Supplementary Note: Sequential mutation of a nanobody against a CopG/Arc/MetJ family protein from Leptolyngbya

The target is a transcriptional regulator of the CopG/Arc/MetJ family from Leptolyngbya, shown here as a sequence that may be one domain of the whole protein. The site poses a mixed chemical problem. Its surface is almost entirely helical, and greasy side chains (leucine, valine, isoleucine) lie among arginines, a lysine, a tyrosine and a tryptophan. A binder must cover the greasy parts without leaving the charged and polar groups unsatisfied. Here, every structure and every binding effect was inferred by computation, not observed in an experiment, and whether any design truly binds is unknown.

Target sequence: MALNSEQQEFIQARVESGQYKNADEVVDAAFKLLEKREQYDRWLKDAREDVQVGLAELHRGEGVDGEVVIAQLRDKIAKARGTRE

Starting nanobody (VHH) sequence: QVQLQESGGGLVQAGGSLRLSCAASGRNFIILVMGWFRKAPGKEREFVAAINWSDGSTYYADSVKGRFAFSRDNAKNTVYLQMNSLKPEDTAVYYCVALAVDEDDLDDPDDFAYWGQGTQVTVSS

This is the structural model for those sequences.
């Protein structure tokens, strides 16, 4: 895959500044950031689905301590985060 | 951090109305849920109403259905609870709650739930 001149200049500037040892380190850093963003987007999608399920459970749980239900929903979301890390 | 500010509580006679407000503020956050809970003396904190922020669906405790109406202003991250036909048993401290993601502090699971300070609603007979 060939890089265009703008991409090459972007990488070279960062190597010349001393921020990165070589071009491979710039590319590796960029891929890690992209992966982190993709992981966050997937996590957020799952969290919204968990909210929908949890609110439906809260609605059906007449007489249930609402503070407990909110804590359970929070824990469900937090476990989804921990699994992906 | 997300912060919640409630207002609109007060003293009202039975059959009257009040409107509670809760505004969420902070930096880099996404709201998933906002809702209202209440605590009367000697009782557990109980669910009153909630809204799913994604689609605007509202949920109510059976004890308030038909009397309370939940709404929101997305642009201001604010919710409202219109309380009509109030009864003495509605007397409680009302708390706003938000389940929100603080994008600056994603590693702390306890940052997902935020509570307001509470506003007193007193309904006299």
């Amino acid at each position: 895959m060939a890089l265009n001149s703008e991409q090459q200049e972007f990488i070279q500037a960062r190597v010349e500044s001393g921020q990165y040892k070589n071009a491979d380190e710039v590319v590796d850093a960029a891929f890690k950031l992209l992966e982190k963003r993709e992981q966050y987007d997937r996590w957020l999608k799952d969290a919204r689905e968990d909210v929908q399920v949890g609110l439906a459970e809260l609605h059906r749980g007449e007489g249930v301590d609402g503070e407990v239900v909110i804590a359970q929903l929070r824990d469900k979301i937090a476990k989804a985060r921990g699994t992906r890390e | 951090q997300v912060q919640l500010q409630e207002s609109g509580g007060g003293l009202v006679q039975a059959g009257g109305s009040l409107r509670l407000s809760c505004a969420a503020s902070g930096r880099n956050f996404i709201i998933l849920v906002m809702g209202w809970f209440r605590k009367a003396p000697g009782k557990e904190r109980e669910f009153v109403a909630a809204i799913n922020w994604s689609d605007g669906s509202t949920y109510y405790a059976d004890s308030v259905k038909g009397r309370f109406a939940f709404s929101r202003d997305n642009a201001k991250n604010t919710v409202y609870l219109q309380m009509n036909s109030l009864k003495p048993e509605d007397t409680a401290v009302y708390y706003c709650v938000a389940l929100a993601v603080d994008e600056d502090d994603l590693d702390d699971p306890d940052d997902f739930a935020y509570w307001g300070q509470g506003t007193q609603v007193t309904v006299s007979s």

Residues are numbered sequentially along each chain as shown. In the starting model, the binder's CDR1 and CDR2 loops lay near target V51 and L55, its long CDR3 ran past target Y40, W43, R74 and R81, and its framework residue R45 formed a salt bridge with target E67. Each design below was built on the incumbent, the best design up to that point.

1. The first design combined V33M in CDR1 with D110T in CDR3. V33 packed against target V51 and L55, whereas D110 had no steady contact with the target. Predicted binding was stronger than for the starting nanobody, and the design became the incumbent. M33 kept both contacts and added target I70. The longer, flexible methionine probably covered more greasy surface, although the share owed to D110T, which still touched nothing steadily, was not isolated.

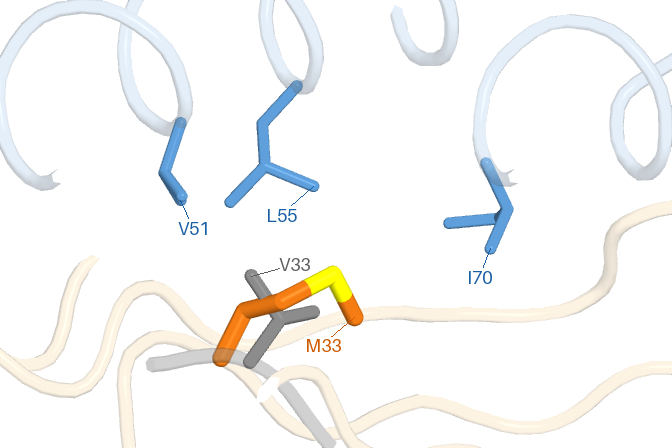
V33M, with the old side chain in gray, the new one in orange and target residues V51, L55 and I70 in blue. Each close-up shows one of several predicted models, with close polar atoms joined by dashes; the text counts only contacts that most of the models share.

2. L32V in CDR1 was paired with P109Y in CDR3. L32 rested against target V51, and P109 made no steady contact. The modelled interaction became far weaker, and the incumbent was kept. The prediction no longer placed the binder reliably, so no new contacts can be read. Valine is smaller than leucine and may have filled the space near V51 less well, but P109Y could equally have been responsible.

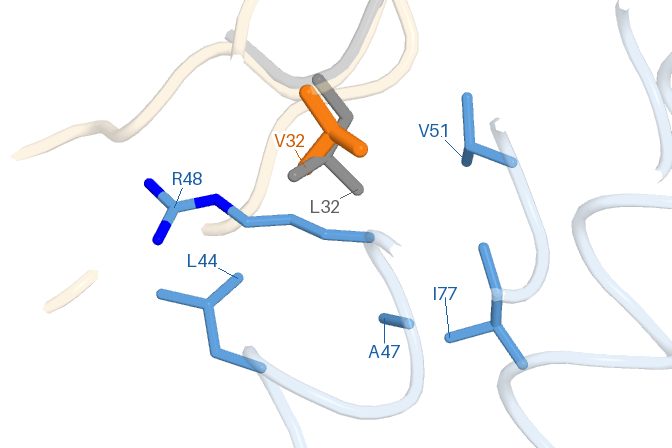
L32V, with target residues L44, A47, R48, V51 and I77 drawn.

3. L106S changed a single CDR3 residue, a leucine that packed against target Y40. The change was computed to be favorable, and S106 was carried forward. The serine made no steady contact with the target, so the contacts do not explain the gain. One possibility is that a polar side chain was simply better suited to a position largely exposed to water.

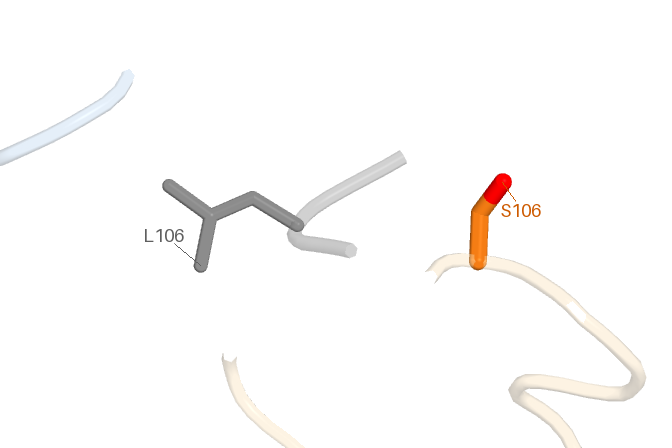
L106S, with the earlier binder laid onto the new pose and no target residue close enough to be drawn.

4. Four CDR3 mutations were made together: E103I + D105W + T110L + F112Y. E103 hydrogen-bonded to target Y40, D105 had no steady contact, T110 only grazed R74, and F112 packed on W43, I77 and A78. Predicted binding was stronger again, and this design became the incumbent. W105 now lay against target K36, Q39, Y40, W43 and R81, while Y112 kept the packing of F112 and added a hydrogen bond to R81. I103 and L110 made only slight contact. Elsewhere, binder D102 gained a salt bridge with R81 and a backbone hydrogen bond to Y40, and L99 reached R74. The broad aromatic surface of W105 is a plausible contributor, but the four effects cannot be separated.

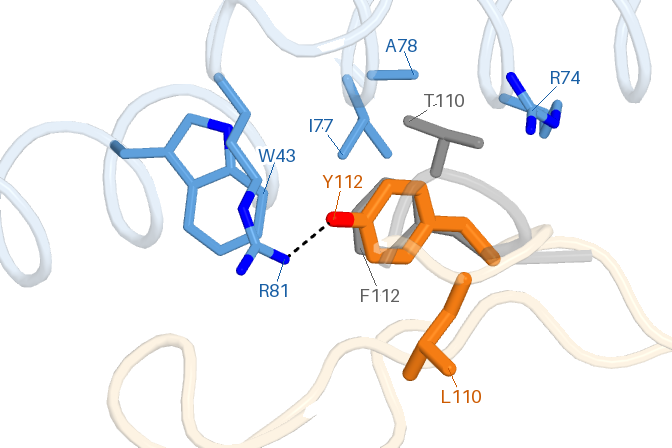
F112Y and T110L, with target residues W43, R74, I77, A78 and R81 drawn.

5. D111Y replaced a CDR3 aspartate that formed a salt bridge with target R74. The modelled interaction became far weaker, and the incumbent stayed in place. No dependable pose was predicted for Y111. Tyrosine carries no negative charge to pair with the arginine, which probably contributed to the loss.

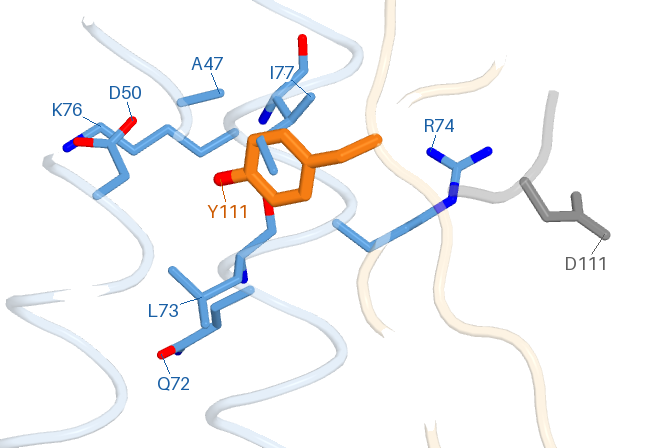
D111Y, with the variant laid onto the earlier design's pose and target residues A47, D50, Q72, L73, R74, K76 and I77 drawn.

6. D102G + D111N removed two acidic side chains from CDR3. D102 formed a salt bridge with target R81 and a backbone hydrogen bond to Y40; D111 paired with R74. The combination was computed to be unfavorable, and it was not adopted. G102 kept its backbone bond but had no side chain to meet R81, and N111 only brushed R74. Backbone hydrogen bonds from D104 and D107 also disappeared. Lost charge pairing with the two arginines is the likely reason, with no way to divide it between the mutations.

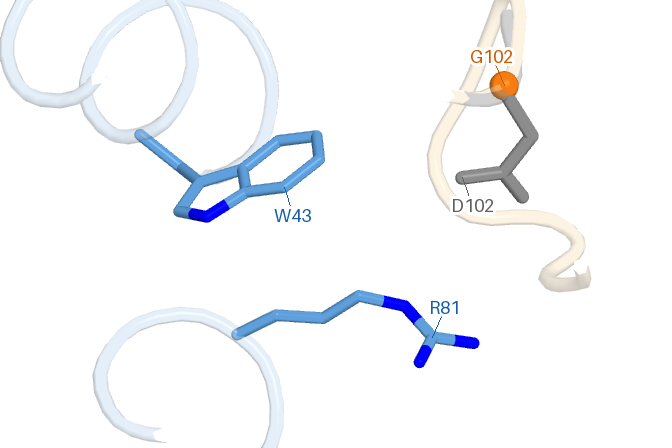
D102G, with target residues W43 and R81 drawn.

7. D104R reversed the charge of a CDR3 residue whose backbone hydrogen-bonded to target Y40. Predicted binding was far weaker, so the incumbent remained. R104 had no steady contact, and the disturbance spread: D102 lost its salt bridge with R81, L99 lost R74 and framework residue F37 lost E67. A new backbone bond from S106 to R81 did not make up for this. The broken D102 charge pair may have been part of the cost.

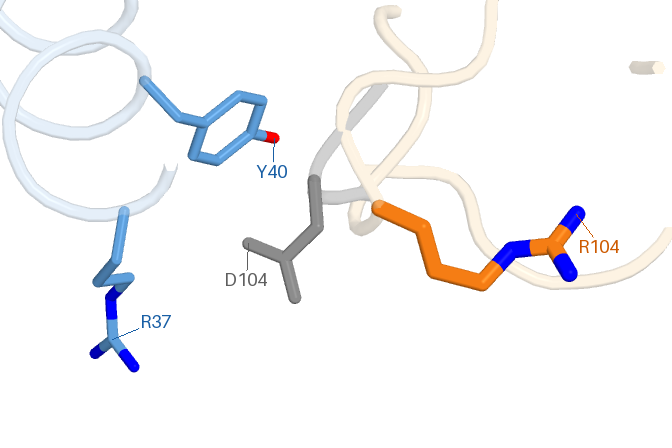
D104R, with target residues R37 and Y40 drawn.

8. Y59V, L99E, D104W and D107Q were introduced together. Y59 in CDR2 packed on target L55, A56 and H59, and L99 in CDR3 on L73 and R74. D104 and D107 made backbone hydrogen bonds to Y40 and R81 respectively. The modelled interaction was far weaker, and the design was set aside. None of the four new residues had a reliable pose. Placing a charged glutamate where leucine had met L73 may have hurt, but the damage cannot be assigned to any one mutation.

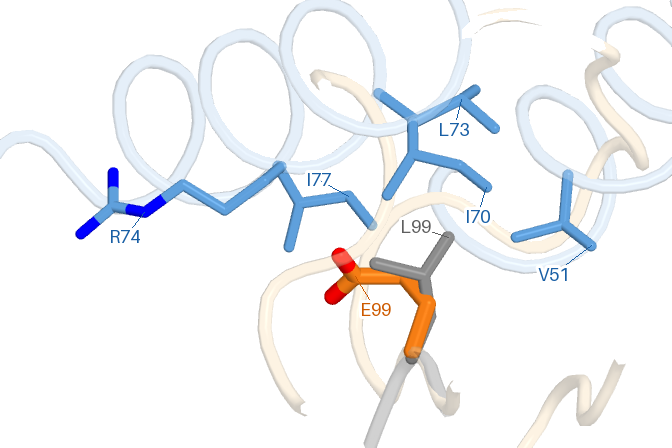
L99E, with the variant laid onto the earlier design's pose and target residues V51, I70, L73, R74 and I77 drawn.

9. D104S was made alone, at the residue whose backbone hydrogen-bonded to target Y40. It was computed to be strongly unfavorable, and the incumbent was retained. S104 merely grazed Y40, and the backbone bond from D107 to R81 was lost as well. These losses agree with the direction of the result, but they seem modest beside its size, which the contacts do not fully explain.

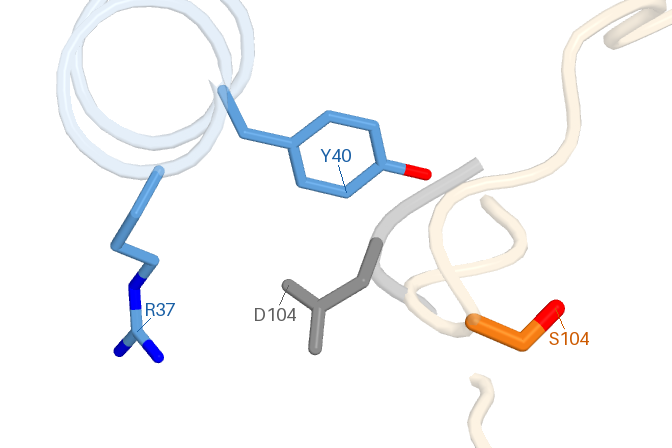
D104S, with target residues R37 and Y40 drawn.

10. Y59I was combined with D104R. Y59 packed on target L55, A56 and H59, and the backbone of D104 bonded to Y40. Predicted binding was essentially unchanged, and the incumbent was kept. I59 stayed packed on L55 and H59 and added L58. Several backbone bonds were exchanged: those from Y60 to H59 and D107 to R81 were lost, while I103 gained one to Y40 and S106 one to R81. This exchange may have balanced the account, though why R104 was tolerated here remains unclear.

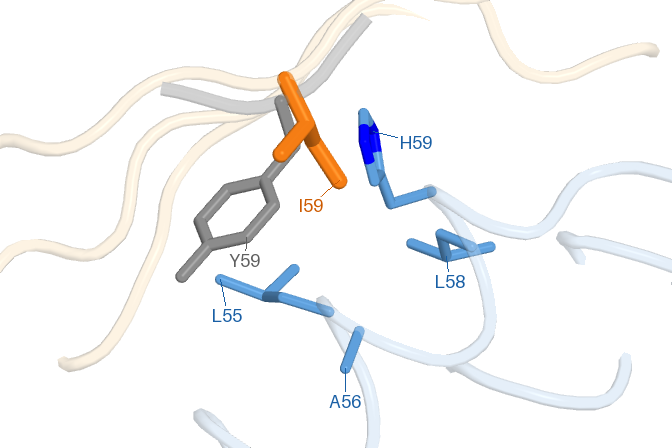
Y59I, with target residues L55, A56, L58 and H59 drawn.

11. W105E + Y112F altered two CDR3 aromatics. W105 covered target K36, Q39, Y40, W43 and R81; Y112 packed on W43, I77 and A78 and hydrogen-bonded to R81. The modelled interaction became weaker, and neither mutation was carried forward. E105 only skimmed K36, Y40 and R81, while F112 kept its packing but lost the hydrogen bond. Glutamate's smaller, non-aromatic side chain probably could not replace the tryptophan's broad contact, though Y112F may share the blame.

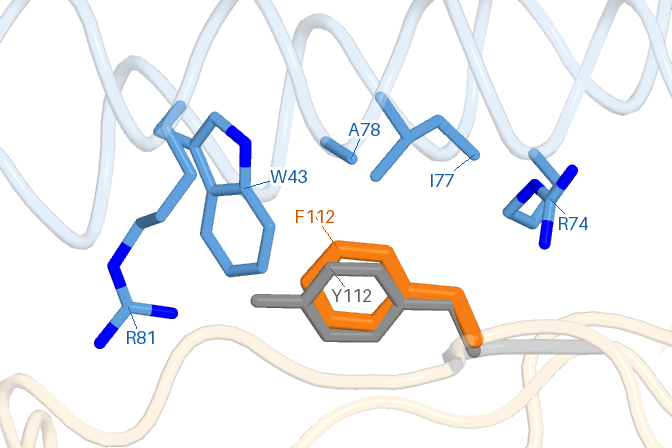
Y112F, with target residues W43, R74, I77, A78 and R81 drawn.

12. I30M changed a CDR1 residue that lightly touched target Y40, L44 and R48. No real change in predicted binding resulted, and the incumbent stayed. M30 packed more firmly on L44, but the salt bridge between binder D111 and R74 was absent from this model. The small greasy gain may have offset that loss.

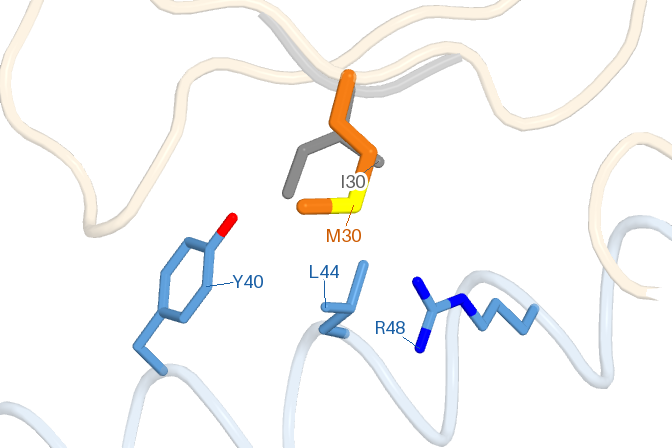
I30M, with target residues Y40, L44 and R48 drawn.

13. M33F in CDR1 was joined by A113D in CDR3. M33 packed on target V51, L55 and I70, and A113 on R74. Predicted binding was far weaker, and the design was rejected. F33 kept all three contacts and added L73, while D113 still lay against R74. The D111 salt bridge with R74 and the D104 backbone bond to Y40 were gone. Their loss may have outweighed the extra greasy contact, but the pair leaves each mutation's effect open.

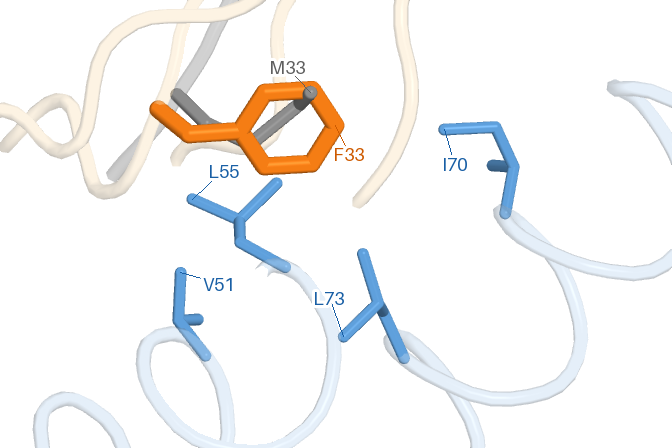
M33F, with target residues V51, L55, I70 and L73 drawn.

14. N28T + N52L + W105E + Y112F spanned three loops. N28 had no steady contact, N52 packed on target L55, and W105 and Y112 held the positions described for the incumbent. The combination was computed to be unfavorable, and the incumbent survived. L52 spread over V51, Q52 and L55, but E105 barely reached Y40, R81 and T83, and F112 lost both W43 and its hydrogen bond to R81. Added greasy contact in CDR2 apparently did not compensate for the weakened CDR3 contacts.

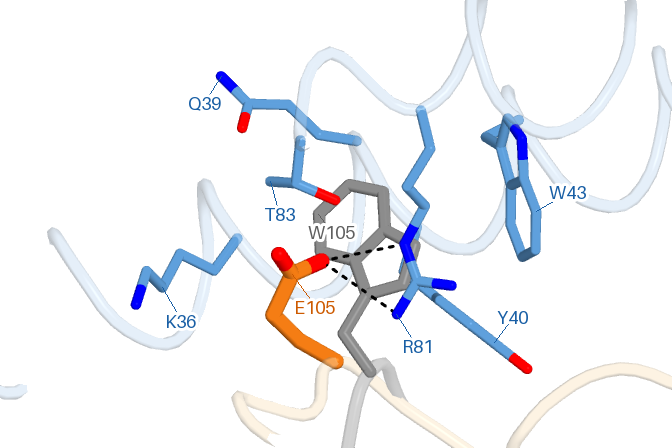
W105E, with target residues K36, Q39, Y40, W43, R81 and T83 drawn.

15. L32N was tested alone in CDR1, where L32 packed on target V51. The modelled interaction was far weaker, and leucine was kept. No trustworthy pose emerged for N32. A polar amide is poorly matched to a valine surface, which is the simplest explanation.

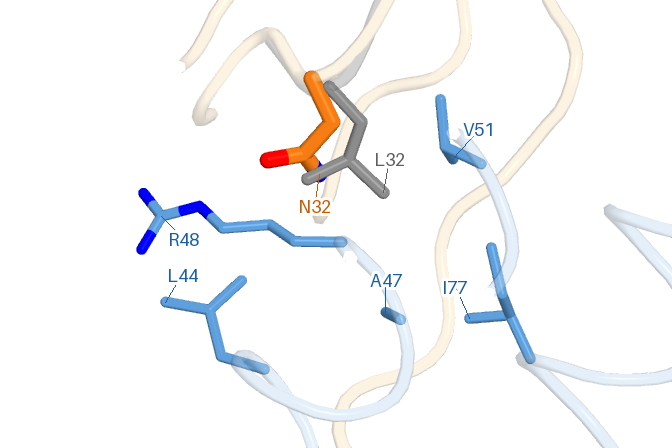
L32N, with the variant laid onto the earlier design's pose and target residues L44, A47, R48, V51 and I77 drawn.

16. L110E replaced a CDR3 leucine that only grazed target R74. Predicted binding held level, and the incumbent was not replaced. E110 made no steady contact, while neighboring D111 packed on R74 in addition to its salt bridge. A side chain with so little contact probably had little to lose.

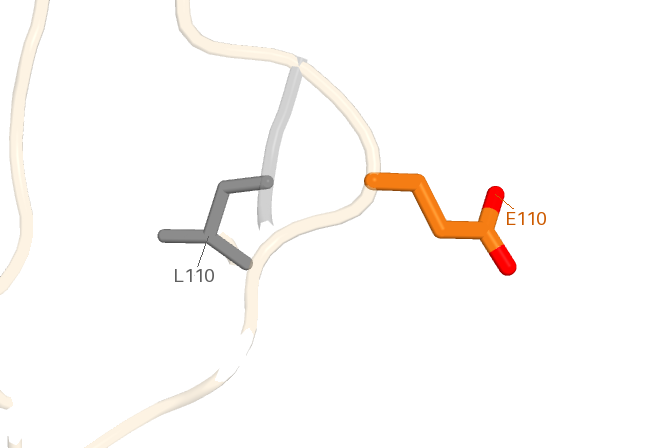
L110E, with no target residue close enough to be drawn.

17. A113D was made alone, at the small CDR3 residue packed on target R74. It was computed to be strongly unfavorable, and A113 was retained. The pose could not be predicted with confidence. An acid near an arginine might have been expected to help; perhaps the larger, charged side chain did not fit where alanine had.

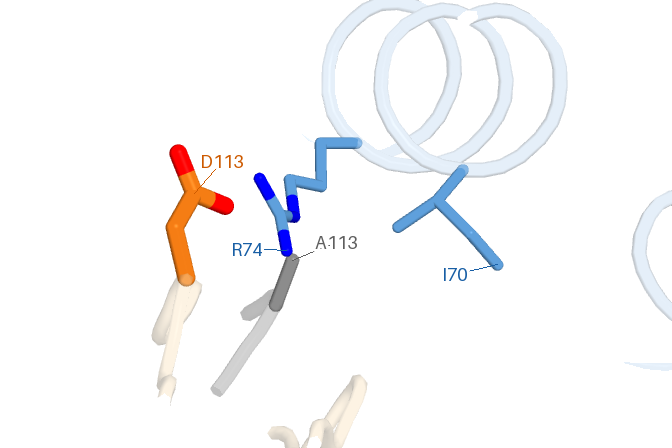
A113D, with target residues I70 and R74 drawn.

The overall best was therefore the design from paragraph 4, which carried V33M, E103I, D105W, L106S, D110L and F112Y relative to the start. Its predicted binding was far stronger than that of the starting nanobody.

Final nanobody sequence: QVQLQESGGGLVQAGGSLRLSCAASGRNFIILMMGWFRKAPGKEREFVAAINWSDGSTYYADSVKGRFAFSRDNAKNTVYLQMNSLKPEDTAVYYCVALAVDIDWSDDPLDYAYWGQGTQVTVSS

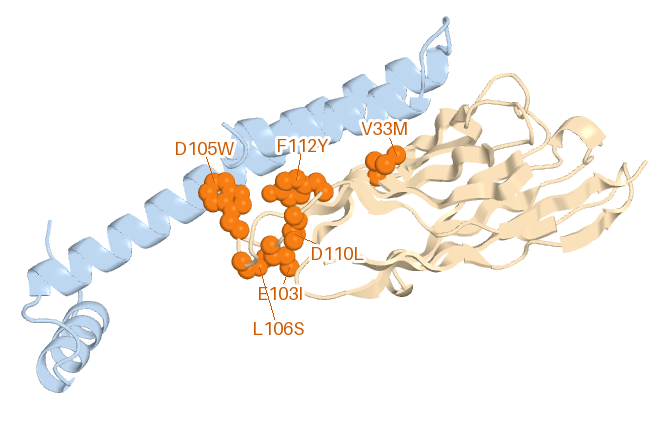
The whole final complex, with the target in pale blue, the binder in pale orange and the side chains that differ from the start as orange spheres.

What this target wants from a binder, as far as the predictions show, is a greasy CDR1 and CDR2 face joined to an aromatic and acidic CDR3. Position 32 favored leucine against target V51, and a polar asparagine there was strongly disfavored. Position 33 suited methionine, which reached V51, L55 and I70; phenylalanine was never tested apart from A113D, so it remains unjudged. At position 59, either tyrosine or isoleucine could cover L55 and H59.

In CDR3, the predictions favored tryptophan at 105, across K36, Y40, W43 and R81, and tyrosine at 112, which combined packing with a hydrogen bond to R81. These two were gained and lost only in combination with other mutations, so their separate values are uncertain. Acids at 102 and 111 suited R81 and R74. Replacing D111 with tyrosine was costly, yet I30M lost its salt bridge without a predicted penalty, so that contact alone may not decide the outcome. D104 was best left alone, since serine or arginine by itself was strongly disfavored, although arginine was tolerated alongside Y59I. Position 113 called for a small, uncharged residue.

Positions 30, 106 and 110 were more forgiving, and serine at 106 was even preferred to leucine. The main things to avoid are polar groups against V51, added bulk or charge at 113, and the loss of acids facing the arginines.